The target is a bacterial trigger factor C-terminal domain-containing protein.

Target sequence: MNDNNLTIPAEVQTFLEGMLQDAGMNLADDDMKTEMVKELYLRLDAYITSVVATALPQKHLDEFIKMNEEKRSREEVEQFLQDNMPHSKEVFAKAFSDFRSLYLGNVKKARDGAN

Starting minibinder sequence: DKEAFAFLSNLATKDPEAAKILASALKELVKAKNKSKDEQIKVADEEIDKLSKSDNPYVRKAADFFRRFLEKNKDNFDQFLAVVEFFYFQYTIQ

Predicted starting complex, target first:
């Protein structure tokens, strides 16, 4: 989804704020935290899109790309994926978990590299 | 500042060399976390000043944003460091 004012689902907002807290960045004020979460959401969205492109049967991939270009609602895209991507709930759950693990692992590496 | 975050978040795409210069300066602040707070503030001031004198206009613009973050957060330096680390990780994770 690509618009000037991102609407982040509440459960995703909570997930990303928890990620920032676990990374040790929970001290930012509400305005700074909001902007950090928006940036992470864009990265999460790109990551999820790549996961979906791998997991979605090829016959559905063109429609998925078209839906993203048309800026279809998050609900419409989720329903499409539930209907056409095998094990969609498990794919999404793993993708969120993996994104978190990658982010926190990279944070640790960057901190260790600075020391 | 929405404008500051948008600019800094897109810096690596717009000018990878500017992002490298920023990453190097921000790394010094991350390294300084084990020092006294007075020394950390001194490192921040010195690194931002160096960036503000860069020949690269994107680096100078970024320096202006980080200077404003530092001034806004004089009484909460840990908040400034959270912003520093966020962008340091962004410029080094790719």
């Amino acid at each position: 989804m690509n618009d000037n004012n991102l609407t982040i689902p509440a459960e995703v907002q909570t997930f990303l704020e928890g990620m920032l807290q676990d990374a040790g960045m929970n001290l930012a004020d509400d305005d700074m935290k909001t902007e950090m979460v928006k940036e992470l959401y864009l990265r999460l969205d790109a990551y999820i899109t790549s996961v979906v492109a791998t997991a979605l049967p090829q016959k559905h991939l063109d429609e998925f790309i078209k839906m993203n270009e048309e800026k279809r609602s998050r609900e419409e895209v989720e329903q499409f994926l539930q209907d056409n991507m095998p094990h969609s709930k498990e794919v999404f759950a793993k993708a969120f978990s993996d994104f978190r693990s990658l982010y926190l692992g990279n944070v640790k590496k960057a901190r260790d590299g600075a020391n | 500042d929405k404008e500051a975050f948008a600019f800094l978040s897109n810096l690596a795409t717009k000018d990878p060399e500017a992002a490298k210069i920023l990453a190097s300066a921000l790394k010094e602040l991350v390294k300084a976390k084990n020092k006294s707070k007075d020394e950390q503030i001194k490192v921040a001031d010195e690194e931002i000043d160096k960036l503000s004198k860069s020949d690269n206009p994107y680096v100078r613009k970024a320096a202006d944003f980080f200077r404003r973050f530092l001034e806004k957060n004089k009484d909460n330096f840990d908040q400034f460091l959270a912003v520093v680390e966020f962008f340091y990780f962004q410029y080094t994770i790719q």

All structures and outcomes described here are computational predictions, and none has been tested experimentally.

## Variant 1: A6L

With A6L, in helix 1 of the binder, predicted binding is unchanged from the starting design. Neither alanine nor leucine makes a lasting contact with the target, so the added hydrophobic surface appears to have no partner. The starting design remains the running best.

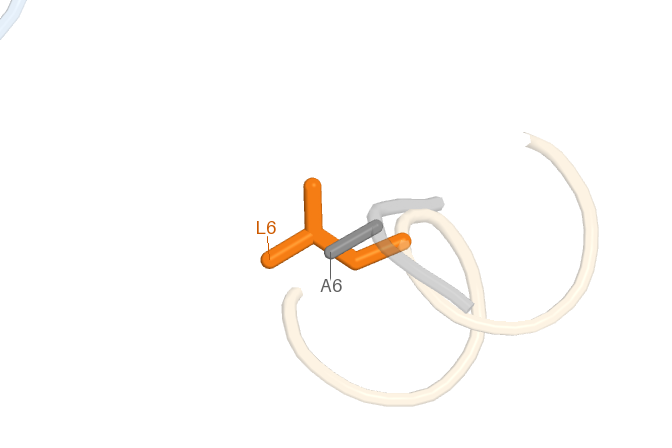
The A6L site, with the old side chain in gray and the new one in orange; target residues, blue in other close-ups, are too distant to be drawn. The close-ups each come from a single predicted structure, whose polar contacts are dashed; the discussion ignores those that don't recur across predictions.

## Variant 2: S9R/Q79T/Y88F/F89L

The combination S9R/Q79T/Y88F/F89L leaves predicted binding unchanged. In binder helix 1, Arg9 turns a hydrogen bond with target Glu39 into a salt bridge. In helix 5, Thr79 rests against target Leu27 and hydrogen-bonds to the backbone of Ala28, whereas the glutamine lies against Ala28 and Asp29.

Lacking a hydroxyl, binder Phe88 loses the hydrogen bond to the backbone of target Ala110, and its contact with Ala114 also goes. Binder Leu89 stays on target Val107 but trades Met25, Ala110 and Arg111 for Tyr103 and Asn106. Gains and losses may cancel, and the mutations are not kept.

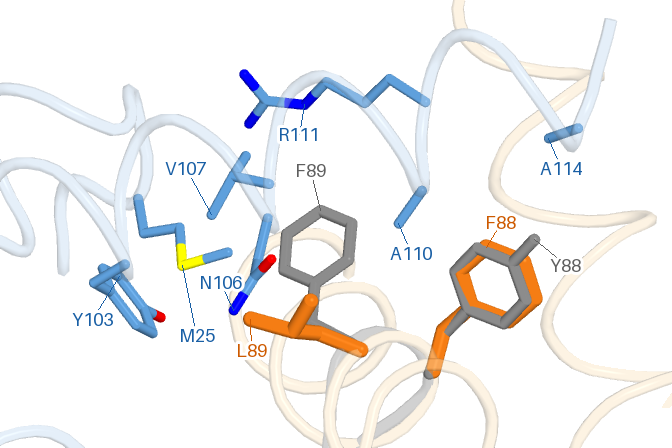
F89L and Y88F, shown with target Met25, Tyr103, Asn106, Val107, Ala110, Arg111 and Ala114.

## Variant 3: Q90E

Predicted binding is unchanged by Q90E, in binder helix 5. The glutamine's hydrogen bond to target Arg43 becomes a salt bridge, but the new carboxylate also sits close to target Glu39. Attraction to one neighbor is plausibly offset by repulsion from the other. The running best retains Gln90.

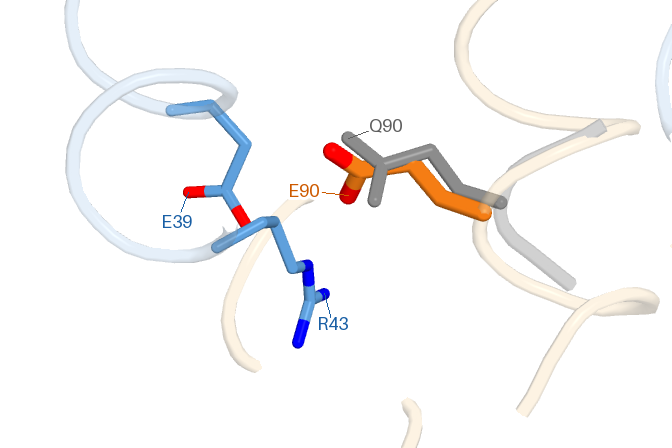
Q90E beside target Glu39 and Arg43.

## Variant 4: K27N

K27N, in binder helix 2, has no appreciable effect on predicted binding. The long lysine side chain lies against target Ala114, which the shorter asparagine only grazes. The hydrogen bond from binder Gln90 to target Arg43 also disappears, suggesting that neither interaction contributes much. The mutation is set aside.

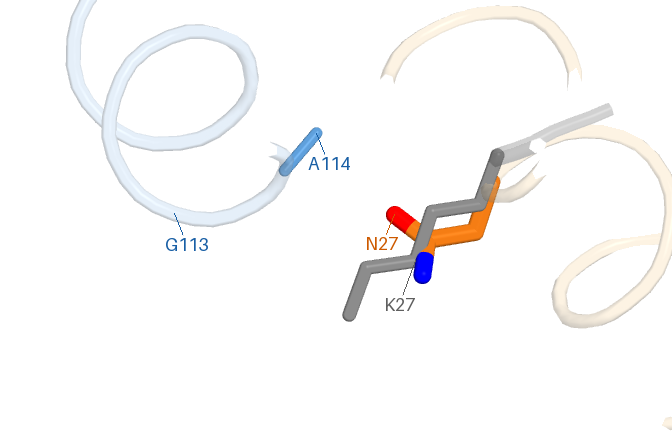
K27N with target Gly113 and Ala114.

## Variant 5: K31V/Y88V/F89W/I93R

Together, K31V/Y88V/F89W/I93R are predicted to weaken binding. In the running best, all four binder positions meet the target's C-terminal helix: Lys31 and Tyr88 around target Ala114, Phe89 around target Val107, and Ile93 at target Asn106. The variant cannot be placed reliably on the target, so its contacts offer no explanation. Tryptophan may be too bulky at position 89, but its effect cannot be separated from the others. The starting design stays the running best.

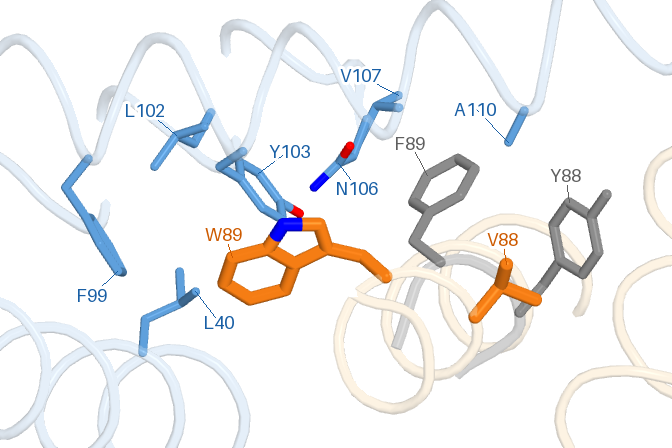
F89W and Y88V, drawn with target Leu40, Phe99, Leu102, Tyr103, Asn106, Val107 and Ala110.

## Variant 6: F69R

F69R, in binder helix 4, is predicted to strengthen binding greatly. Phenylalanine offers only a nonpolar contact with target Met32. Arginine preserves that contact and adds salt bridges to target Asp29 and Asp31, where an acidic loop leads into a helix. Binder Phe65 also settles against target Met32, while Gln90 loses its hydrogen bond to target Arg43.

The likely benefit is positive charge placed beside the acidic patch. Arginine suits the site because its aliphatic stem can cover the methionine while its charged tip reaches the carboxylates. This variant becomes the running best.

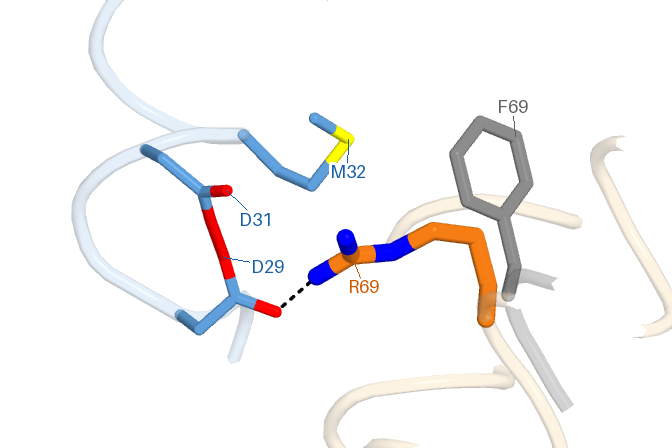
F69R with target Asp29, Asp31 and Met32.

## Variant 7: F5L

With F5L, in binder helix 1, predicted binding is greatly reduced. Phenylalanine spans Met32, Glu35 and Met36 on one face of a target helix, and leucine no longer reaches Met36. Binder Val83 also loses target Met36, and binder Arg69 loses its salt bridge to target Asp31. The broad aromatic ring seems to support packing across this region in a way that a smaller hydrophobic group cannot. Phe5 is retained.

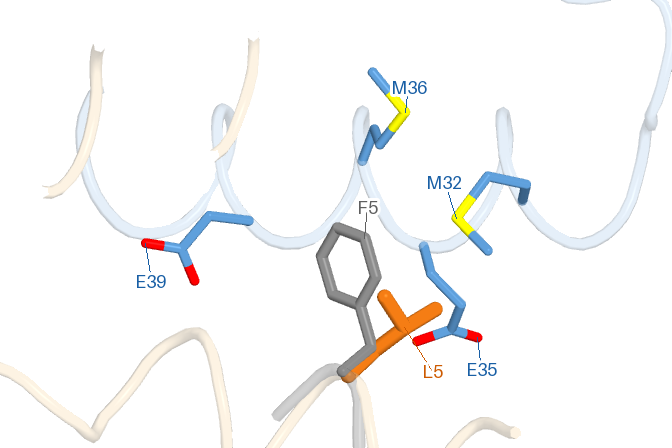
F5L with target Met32, Glu35, Met36 and Glu39.

## Variant 8: K33S/N34D/Q90G/I93R

K33S/N34D/Q90G/I93R is predicted to weaken binding substantially. Binder Ser33 removes a positive charge near target Arg111, and loop position 34 has no persistent contact before or after. Binder Arg93, however, gives up the isoleucine's contact with target Asn106 and brings a like charge near target Arg43. Gly90 replaces a lightly engaged side chain and may destabilize binder helix 5.

The salt bridge from binder Arg69 to target Asp31 is lost as well. Repulsion and added flexibility are both plausible causes, though neither is isolated. The F69R design remains the running best.

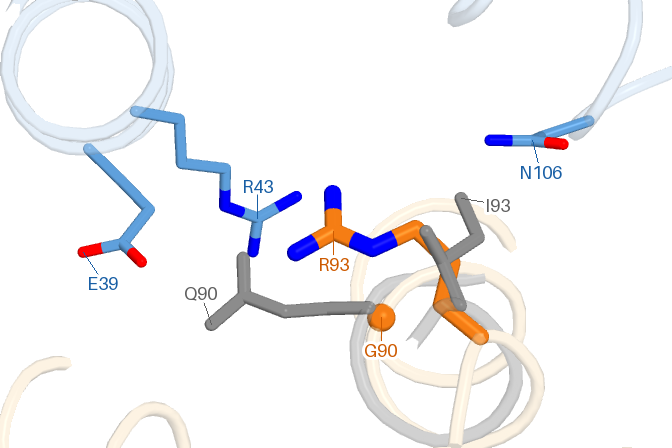
I93R and Q90G with target Glu39, Arg43 and Asn106.

## Variant 9: F89V

Predicted binding is improved by F89V, in binder helix 5. Phenylalanine touches target Met25, Val107, Ala110 and Arg111, whereas valine sits compactly against Asn106 and Val107. Contacts also shift at the acidic loop: binder Arg69 exchanges target Asp29 for Asp30, binder Asn73 hydrogen-bonds to that same Asp30, and binder Gln79 meets target Leu27.

A smaller side chain may let the binder seat more comfortably against the target's C-terminal helix, even though the residue itself covers less of it. F89V joins F69R in the running best.

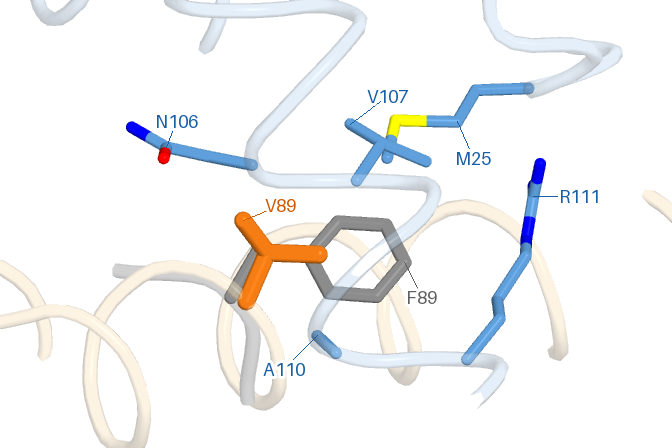
F89V with target Met25, Asn106, Val107, Ala110 and Arg111.

## Variant 10: A6R

A6R leaves predicted binding unchanged. Despite its length and charge, arginine at this helix 1 position finds no stable partner on the target, just as alanine and leucine find none. The running best keeps Ala6.

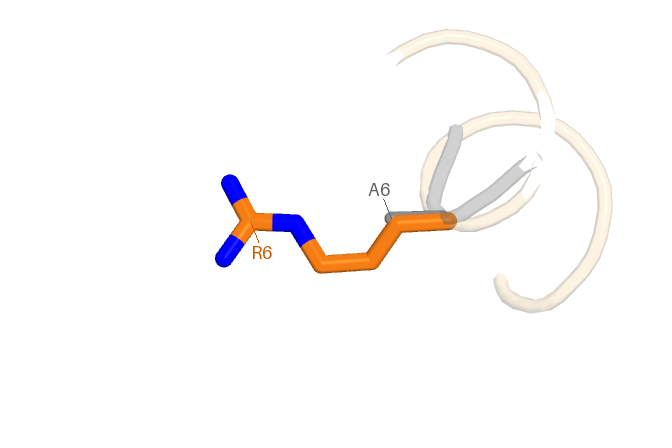
The A6R site, with no target residue near enough to be drawn.

## Variant 11: D45E/R69Q/A82P/T92A

For D45E/R69Q/A82P/T92A, predicted binding is essentially unchanged. Binder position 45, in helix 3, stays out of contact. In helix 5, Pro82 preserves the alanine's contacts with target Met25 and Leu27, and Ala92 loses only a glancing contact with target Ala110.

Binder Gln69 gives up the salt bridges to target Asp30 and Asp31 and only brushes Met32, but binder Lys72 now pairs with target Asp29. That pairing may compensate, which would mean the acidic patch can accept positive charge from more than one position. None of these mutations is carried forward.

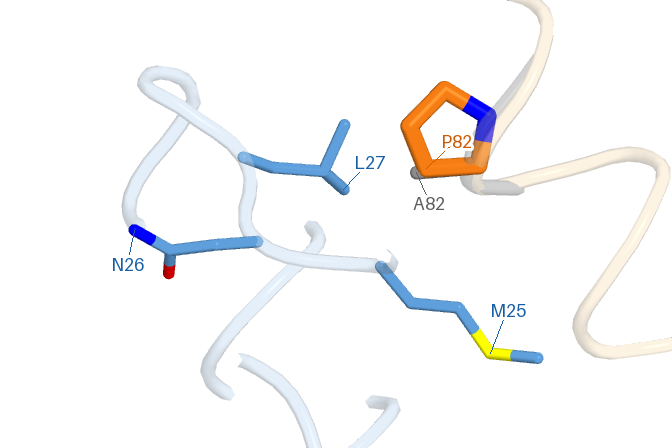
A82P with target Met25, Asn26 and Leu27.

## Variant 12: N10S/Q79K/Q90K/I93T

N10S/Q79K/Q90K/I93T is predicted to strengthen binding. In binder helix 5, Lys79 replaces the glutamine's packing and backbone hydrogen bonds along the target loop with a salt bridge to target Asp29. Binder Lys90 lies along target Glu39, which the glutamine hardly reaches, and forms a salt bridge with it despite the nearby target Arg43. Binder Thr93 keeps target Asn106 but loses Lys109, and position 10 remains unengaged.

Binder Arg69 and Asn73 also switch from target Asp30 to Asp29. Better charge matching with the acidic surface is a reasonable explanation, although no single mutation can be credited. All four enter the running best.

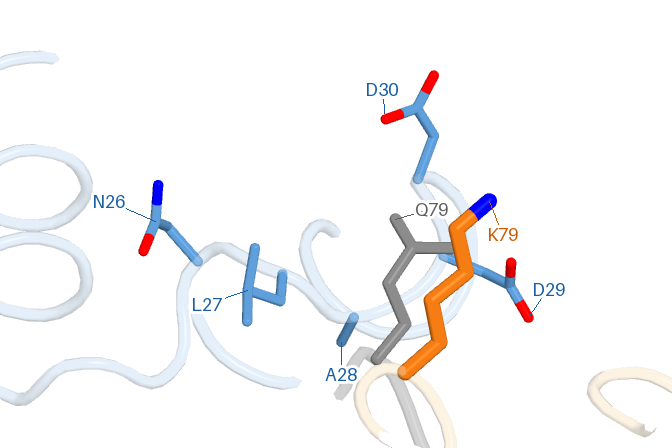
Q79K with target Asn26, Leu27, Ala28, Asp29 and Asp30.

## Variant 13: F5Y/K27N/E85I/F86Y

With F5Y/K27N/E85I/F86Y, predicted binding is sharply reduced. Binder Tyr5 keeps the phenylalanine's contacts and adds a hydrogen bond to the backbone of target Glu35. Binder Asn27 loosens the contact with target Ala114, a change tolerated on its own in variant 4.

In binder helix 5, Ile85 touches target Met25 and Arg111 but cannot form the glutamate's salt bridge to Arg111. Binder Tyr86 holds target Met25 and Met36 while losing Glu39 and Leu40, perhaps because a hydroxyl fits poorly in this largely nonpolar site. Binder Lys79 also loses its salt bridge to target Asp29. The helix 5 changes are the likelier causes, but they are not tested separately. The variant is discarded.

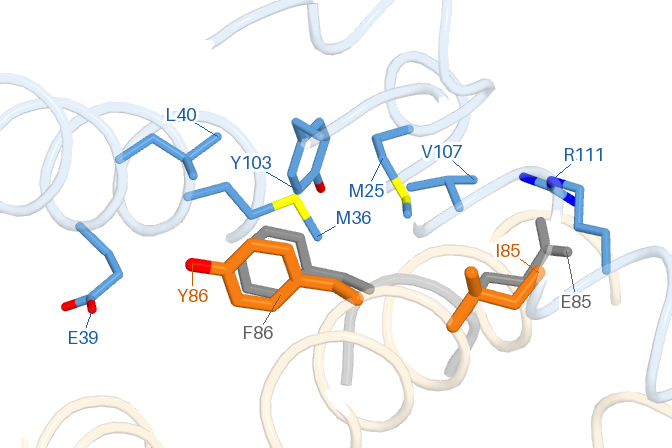
F86Y and E85I with target Met25, Met36, Glu39, Leu40, Tyr103, Val107 and Arg111.

## Variant 14: Y88M

Predicted binding is unchanged with Y88M, in binder helix 5. Tyrosine contacts target Ala110 and Ala114 and hydrogen-bonds to the Ala110 backbone, while methionine lies against Ala110 and Arg111 without that bond. As with the phenylalanine in variant 2, this suggests that a sizeable hydrophobic side chain is sufficient here. Tyr88 stays in the running best.

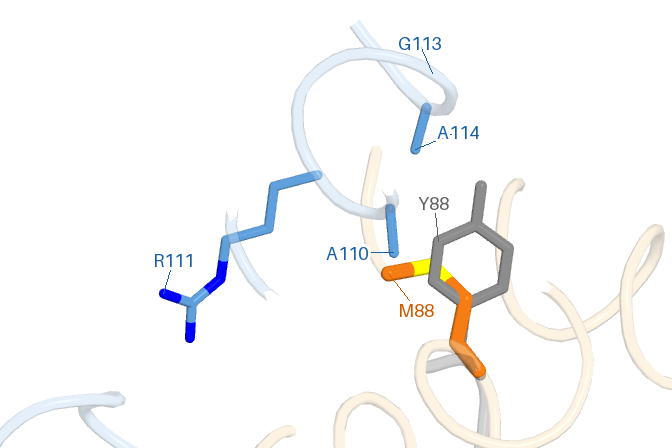
Y88M with target Ala110, Arg111, Gly113 and Ala114.

## Variant 15: K74P/K79Q/V89F/T93L

The set K74P/K79Q/V89F/T93L is predicted to weaken binding greatly. In the running best, loop residue Lys74 has no regular target partner, Lys79 pairs with target Asp29, Val89 meets target Asn106, Val107 and Ala110, and Thr93 touches target Asn106. No dependable bound arrangement emerges for the variant, so its new contacts are unknown. Reversing the favorable F89V mutation may contribute, as may removing positive charge or constraining the loop with proline. The running best stands.

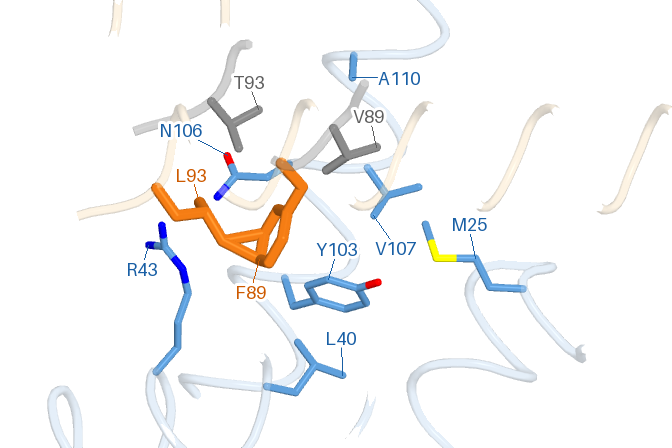
V89F and T93L, drawn with target Met25, Leu40, Arg43, Tyr103, Asn106, Val107 and Ala110.

## Variant 16: A6N

A6N makes no appreciable difference to predicted binding. Where alanine has no lasting contact, asparagine just skims target Glu35. Together with the leucine and arginine results, this places binder position 6 at the tolerant margin of the interface. The mutation is not adopted.

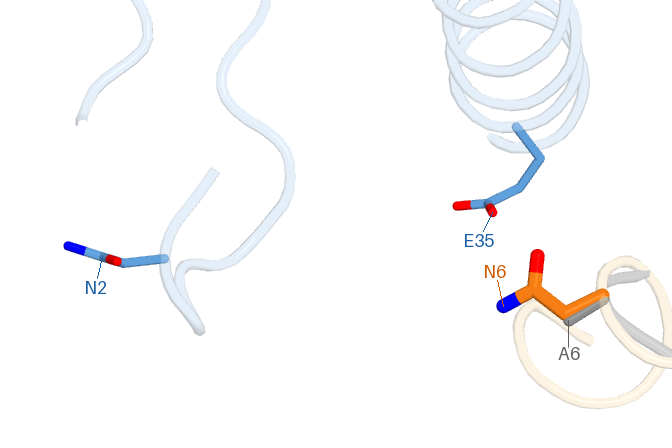
A6N with target Asn2 and Glu35.

## Variant 17: F5V/N73P/F86L/Y88Q

Predicted binding is strongly reduced by F5V/N73P/F86L/Y88Q. The mutations remove the binder's Phe5 and Phe86 rings, which both meet target Met36, and the Tyr88 ring beside target Ala110. Proline also replaces the helix 4 asparagine that hydrogen-bonds to target Asp29. The modelled complex is too uncertain for new contacts to be read. Loss of aromatic packing would be consistent with F5L, though the individual effects are unresolved. The variant is not kept.

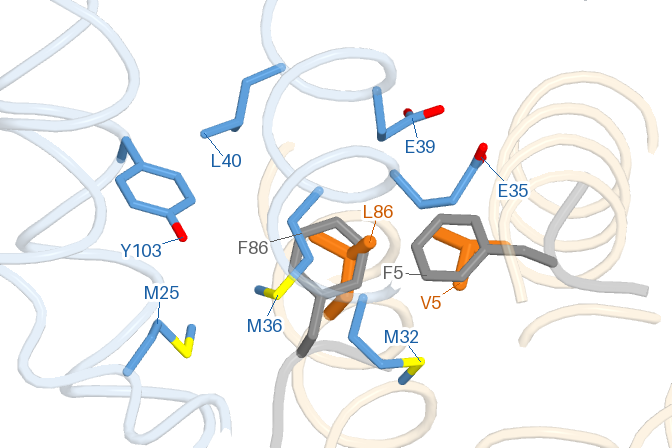
F86L and F5V, drawn with target Met25, Met32, Glu35, Met36, Glu39, Leu40 and Tyr103.

## Final design and target preferences

The best design overall is variant 12, which carries N10S/F69R/Q79K/F89V/Q90K/I93T relative to the start. Its predicted binding is greatly improved, and its interface is modelled with confidence.

Final sequence: DKEAFAFLSSLATKDPEAAKILASALKELVKAKNKSKDEQIKVADEEIDKLSKSDNPYVRKAADFFRRRLEKNKDNFDKFLAVVEFFYVKYTTQ

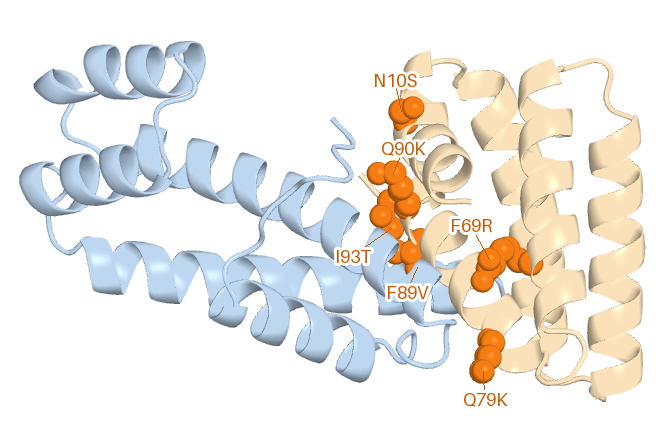
The final complex, with the target in pale blue, the binder in pale orange and the side chains that differ from the start as orange spheres.

The predictions favor a hydrophobic center over target Met25, Met32, Met36 and Leu40. Binder Phe5 and Phe86 supply it, supported by Phe65, Ala82 and Val83. The evidence for a large ring is direct at position 5, whereas position 86 is changed only alongside other mutations.

Around that center, they favor positive charge facing the target's acidic stretch from Asp29 to Asp31. Binder Arg69 gives the largest predicted gain from a single mutation. Lys79, together with Lys90 opposite target Glu39, belongs to a favorable combination. Against the target's C-terminal helix, the preferred binder has a compact valine at 89, a larger side chain such as tyrosine or methionine at 88, and Glu85 paired with target Arg111. Binder positions 6 and 27 offer little with the substitutions tried.

The predictions argue against shrinking binder Phe5 or placing a bulky aromatic at 89. With less certainty, because the evidence comes from combined mutations, they also disfavor replacing Glu85 or Phe86, putting glycine at 90, and putting arginine at 93 near target Arg43.